Q: The target is the molybdopterin synthase sulfur carrier subunit from Acidobacteriota, and the binder is a nanobody.

Target sequence: MRVQVLFFGVLRDLVGRASETLELDEDATVADVLEHYQSRIPKIREMLPSLALSVNQHYSGPGAVLGNGDEVALLPPVSGGACR

Starting design: QVQLQESGGGLVQAGGSLRLSCAASGGTFTDYDMGWFRQAPGKEREFVAASDWSGKISYYADSVRGRFTISRDNAKNTVYLEMNSLKPEDTAVYYCAASRTTSPDLLLDSEYSFWGQGTQVTVSS

In silico complex, binder last:
């Protein structure tokens, strides 16, 4: 199945893209998406407790099962030097 | 050090199908994300598809999405590219590549440290 992952704030810099499209196994969850990124990018693993997660613009937990065409957003807290 | 060897290339008519294989030797295969890239004459090498170390997550270039399928068999240390509905613009040398799982961007050829020699795919009209 196909899902789109959106990256905001520092996550865009860490991944190098604002979004990307993943092909996942049937019954994949948000947790599977998170494992993919945290295994590749240690800084994302460090941020994990502070990330907000959304599926199709609704806040979600890592156990949420994904469907074809879903949009997963990884939302860091807005902090530090940002004008917010 | 991991070594990669592609096979399965050849001449095929437009609309046809081909399956490329990439056998890995040396190292531990599950330590690597695997990618396929291609380079047509006179063009820059471009991303085609990638499979993460687990085989659960895959990436595709927009130009091949829905037509090509990457898969990996961690028991055989092999990654595959199934190519369907081939078009003349798919004609290129196809390269298998491996990157350690600490690489942040699987779409960039600069993130891959190990490369095969390439296999020619030619799609006739």
């Amino acid at each position: 199945m196909r899902v789109q992952v959106l990256f905001f704030g520092v996550l865009r810099d860490l991944v190098g893209r604002a979004s990307e499209t993943l092909e996942l196994d049937e019954d994949a969850t948000v947790a599977d998406v998170l494992e993919h990124y945290q295994s590749r990018i240690p800084k994302i693993r460090e941020m994990l407790p502070s990330l907000a997660l959304s599926v199709n613009q609704h806040y979600s937990g890592p156990g949420a099962v994904l469907g074809n065409g879903d949009e997963v957003a990884l939302l860091p807290p807005v902090s530090g030097g940002a004008c917010r | 050090q991991v070594q990669l060897q592609e096979s399965g290339g050849g001449l095929v008519q437009a609309g046809g199908s081909l399956r490329l294989s990439c056998a890995a030797s040396g190292g531990t295969f599950t330590d690597y994300d695997m990618g396929w890239f291609r380079q047509a004459p006179g063009k820059e090498r471009e991303f085609v598809a990638a499979s993460d170390w687990s085989g659960k997550i895959s990436y595709y270039a927009d130009s091949v999405r829905g037509r090509f399928t990457i898969s990996r068999d961690n028991a055989k240390n092999t990654v595959y590219l199934e190519m369907n509905s081939l078009k003349p613009e798919d004609t290129a040398v196809y390269y298998c590549a491996a990157s350690r799982t600490t690489s942040p961007d699987l779409l960039l050829d600069s993130e891959y440290s190990f490369w095969g020699q390439g296999t020619q795919v030619t799609v006739s009209s």

How does this design sit?

A: Every structure and outcome here comes from computation, not from an assay. With each chain numbered sequentially, the binder's CDR2 lies along a target strand, S58 making a backbone hydrogen bond with target E23. Binder I57 rests against target L22, L24 and H36, while binder D52 and Y59 hydrogen-bond to that helical histidine. In CDR3, P104 and L106 meet target I41 and R40 respectively, and binder D105 forms a salt bridge with target R17.

Q: Taking that as the incumbent, the best design so far, what do D33N, I57Y, D105E and L108T do?

A: They are strongly disfavored by the calculation, and no reliable pose emerges. Tyrosine may crowd the site binder I57 occupies, and the longer glutamate may misalign the salt bridge to target R17, but this step cannot separate the edits.

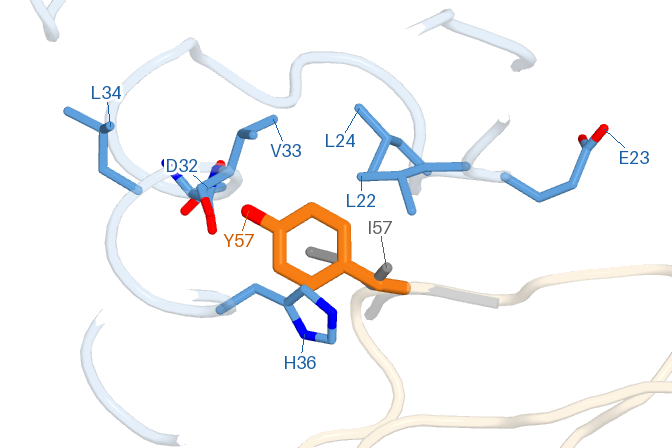
I57Y overlaid on the earlier pose near target L22, L24 and H36, with the old side chain gray, the new one orange and target residues blue. Only one of the repeated predictions is pictured each time, with dashes for its possible hydrogen bonds; only those that persist from model to model count as bonds in the text.

Q: What about I57V alone?

A: It is predicted to stabilize the complex and joins the incumbent. Valine keeps the contacts with target L22, L24 and H36 with one carbon fewer, suggesting that a compact branched side chain fits this largely hydrophobic patch more comfortably.

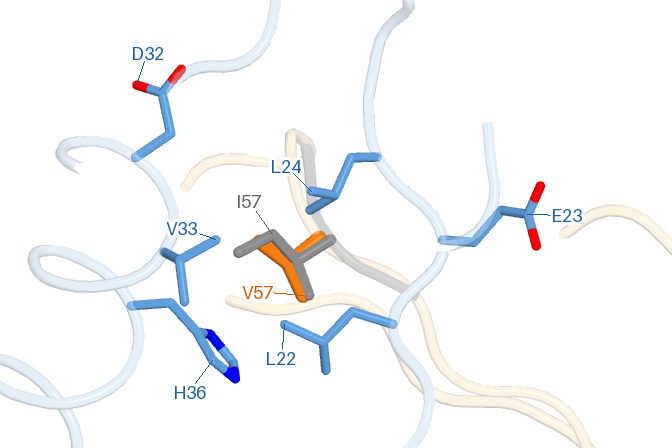
I57V beside target L22, L24 and H36.

Q: And Y59V in CDR2, with S99L, T102Q and L107Y in CDR3?

A: The calculation favors them, and all are carried forward. Binder position 59 gives up hydrogen bonds to target E20, H36 and R40, its valine only grazing the strand. Binder Y107 keeps leucine's contact with target R17 and adds a hydrogen bond to target E20, so one tyrosine may take over from another. Binder L99 has no steady contact and Q102 only faint ones, though no edit can be credited alone.

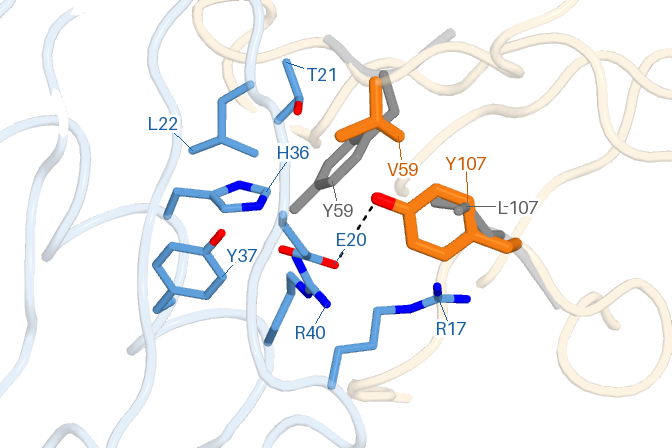
Y59V and L107Y around target R17, E20, L22 and H36.

Q: How do K56Y and Q102M fare?

A: They are predicted to destabilize the complex greatly, so the incumbent stays. Binder K56 skirts target E23, D25 and D32, and binder Q102 lies near target P42. Removing a positive charge beside those acids may hurt, but the variant has no dependable pose to confirm it.

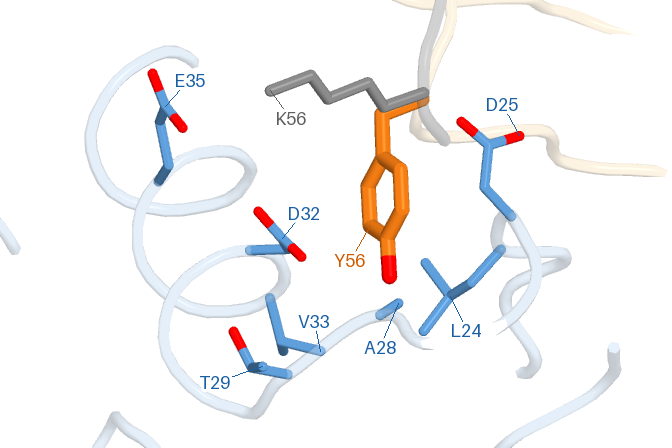
K56Y overlaid on the earlier pose near target D25, D32 and E35.

Q: What does W53Y do in CDR2?

A: The calculation is indifferent, and tryptophan stays. It lies against E35 and S39 on the target helix and hydrogen-bonds to the serine. Tyrosine still touches the serine but bonds to the glutamate, plausibly an even trade.

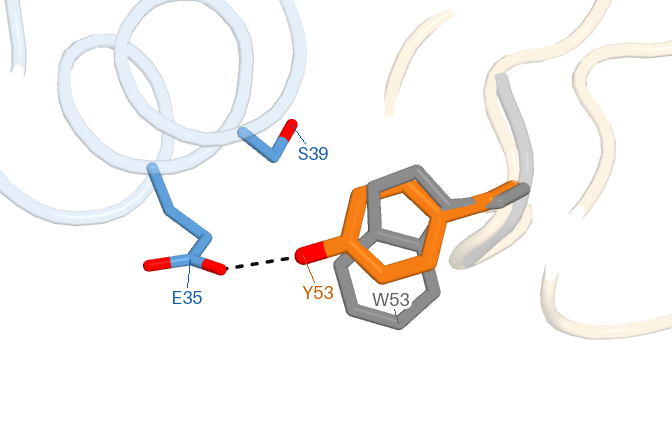
W53Y beside target E35 and S39.

Q: Suppose K56R comes with P104F?

A: That pair is disfavored and dropped. Binder R56 gains salt bridges to target D25 and D32, and binder D33 gains one to target R40. Phenylalanine reaches target V15 and Y37 as well as I41, but proline's backbone hydrogen bond to target R40 disappears. That bond, or proline's rigidity, may matter more than the added contacts.

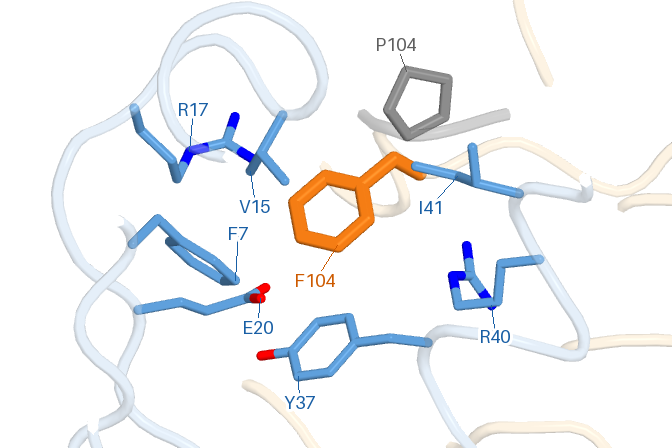
P104F among target V15, Y37, R40 and I41.

Q: What follows from D52A, V57I, S103A and P104G?

A: A large predicted destabilization, leaving the incumbent in place. Binder A52 cannot make aspartate's hydrogen bond to target H36, and binder W53 loses its hold on target S39. Glycine keeps the backbone bond to target R40 but has no ring to lay against target I41. The step also undoes the favored valine, so several losses may add up.

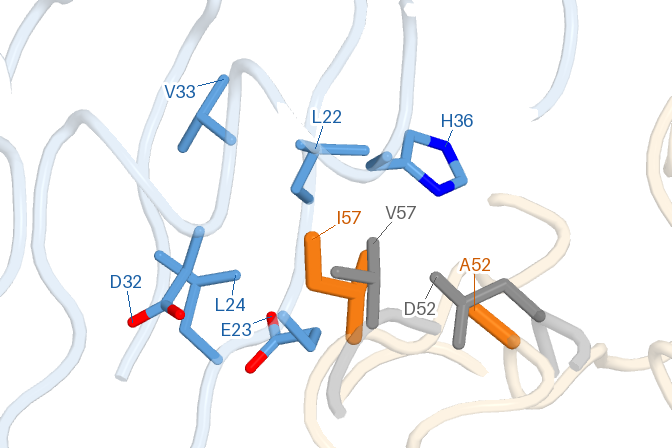
V57I and D52A near target L22, L24 and H36.

Q: And P104W with Y107R, both in CDR3?

A: The calculation strongly disfavors them. Tryptophan touches target V15, R40 and I41 but lacks proline's backbone hydrogen bond. Arginine gives up tyrosine's bond to target E20 and brings a positive charge close to target R17, a likely repulsion. New bonds from binder D33 and S103 to target R40 apparently do not compensate.

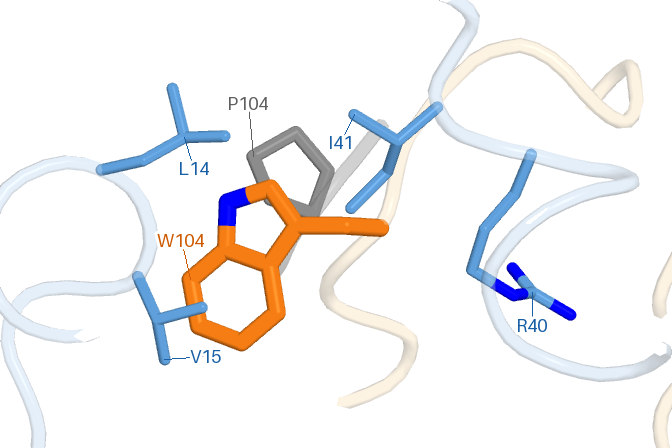
P104W beside target V15, R40 and I41.

Q: What if those positions take P104E and Y107N?

A: These are predicted to destabilize the complex severely, and the binder cannot be placed with confidence. Both edits swap a ring for a flexible polar side chain, which may forfeit the packing against target I41 and R17.

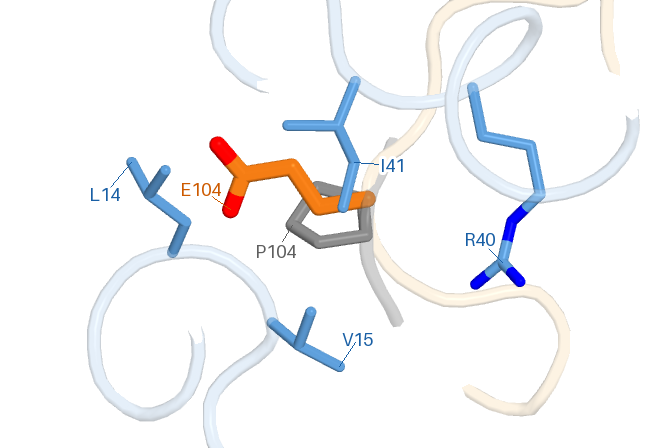
P104E near target L14, V15, R40 and I41.

Q: How about D33N in CDR1 with L108V in CDR3?

A: This step is favored by the calculation and becomes the incumbent. The contacts do not explain why: binder position 33 only brushes target R40 before and after, binder position 108 has no steady partner, and binder W53 even loses its bond to target S39. D33N was also in the first step, so a disfavored group need not condemn each member.

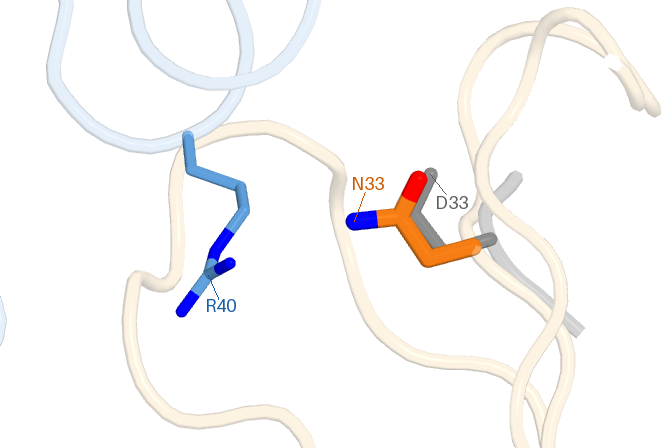
D33N near target R40.

Q: What does W53Y do on this incumbent?

A: Predicted stability is about the same, and the edit is not kept. Tryptophan now only skims target E35 and S39, while tyrosine settles against the serine. Firmer contact here seems to buy little.

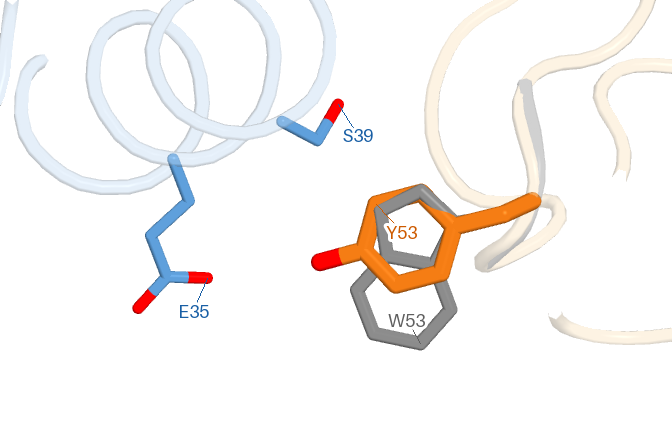
W53Y with target E35 and S39.

Q: And Q102W with L106P in CDR3?

A: They are heavily disfavored. Binder position 102 still meets target P42, and binder position 106 still meets target R40, so the contacts offer no explanation. Proline might distort the loop, or tryptophan might be too bulky.

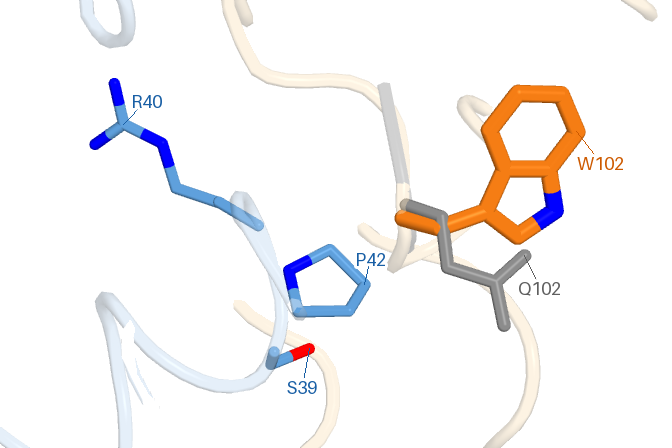
Q102W beside target S39, R40 and P42.

Q: What about T101V in the same loop?

A: It makes no appreciable difference to the calculation, so threonine stays. Binder T101 shares a backbone hydrogen bond with target R40, whereas valine only grazes target S39 and R40. That bond appears dispensable, or its loss is offset.

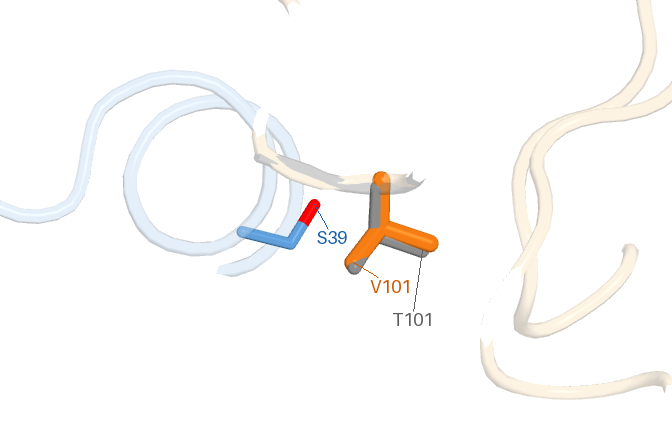
T101V near target S39.

Q: How do D52E, K56N, V59A and L106F fare together?

A: They are predicted to destabilize the complex sharply, with no trustworthy pose. A longer acid may misplace the hydrogen bond to target H36, alanine offers target L22 less surface, and phenylalanine may crowd target R40. The lysine's charge goes too, and any of these could contribute.

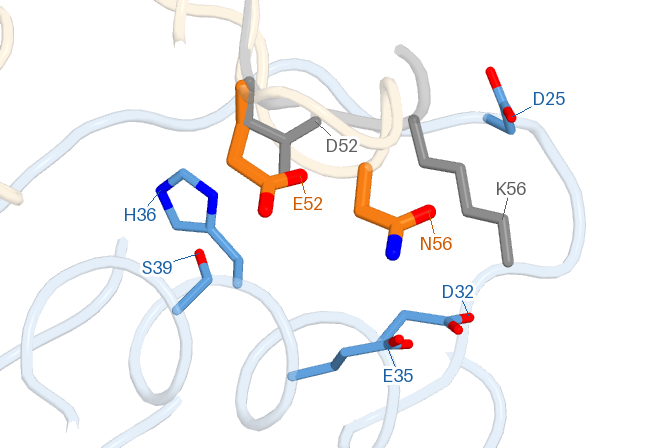
K56N and D52E overlaid on the earlier pose near target D25, D32 and H36.

Q: What of D52P, P104Y, D105N and Y107F?

A: The calculation strongly disfavors the set and finds no convincing arrangement. The edits remove the groups that hydrogen-bond to target H36 and E20, the charge paired with target R17, and the proline against target I41. Losing these together is probably too much.

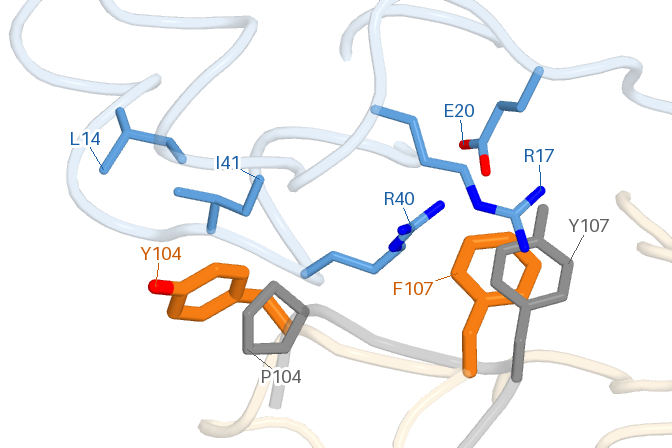
P104Y and Y107F among target R17, E20, R40 and I41.

Q: And D52A, K56R, V59Y and Y107K?

A: A large destabilization is predicted, and the pose is uncertain. Alanine again removes the aspartate that bonds to target H36, and lysine may be repelled by target R17. Restoring tyrosine at binder position 59 does not rescue the combination.

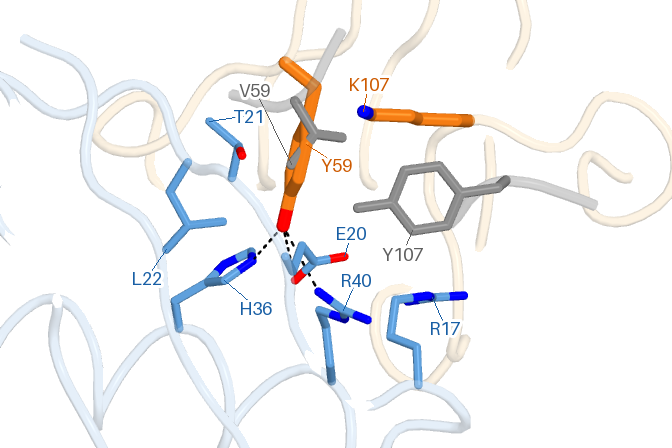
V59Y and Y107K around target R17, E20, L22 and H36.

Q: Which design comes out best overall?

A: The one carrying D33N, I57V, Y59V, S99L, T102Q, L107Y and L108V. The calculation favors it greatly over the start and models its interface with confidence.

Final design: QVQLQESGGGLVQAGGSLRLSCAASGGTFTDYNMGWFRQAPGKEREFVAASDWSGKVSVYADSVRGRFTISRDNAKNTVYLEMNSLKPEDTAVYYCAALRTQSPDLYVDSEYSFWGQGTQVTVSS

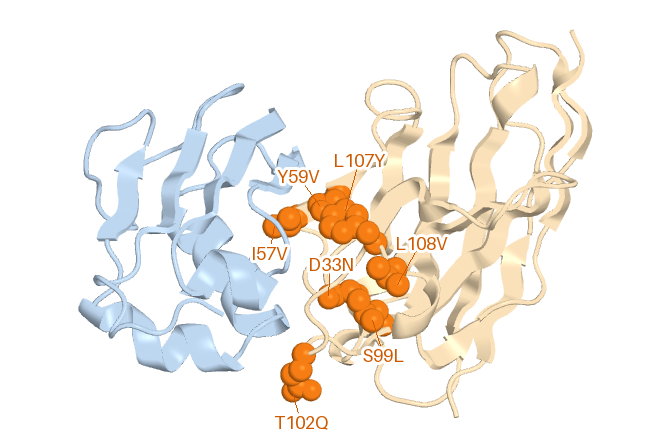
The whole final complex, with the target pale blue, the binder pale orange and side chains that differ from the start as orange spheres.

Q: What does this target want from a binder?

A: The predictions favor a CDR2 that pairs its backbone with target E23 through S58 and offers compact hydrophobic side chains to target L22 and L24. Valine at binder position 57 is the only gain isolated by a single edit; V59 arrives in a group. Binder D52 supplies a short hydrogen-bonding partner for target H36.

In CDR3, the favored design has P104 against target R40 and I41, an acid at 105 for target R17, leucine at 106 along target R40, and tyrosine at 107 spanning target R17 and E20. Binder positions 53 and 101 tolerate the similar side chains tried.

The predictions argue against positive charge near target R17, and against replacing binder D52, K56, P104 or Y107, although all that evidence comes from combined edits. They favor preserving this fit over adding bulk merely to reach more of the target.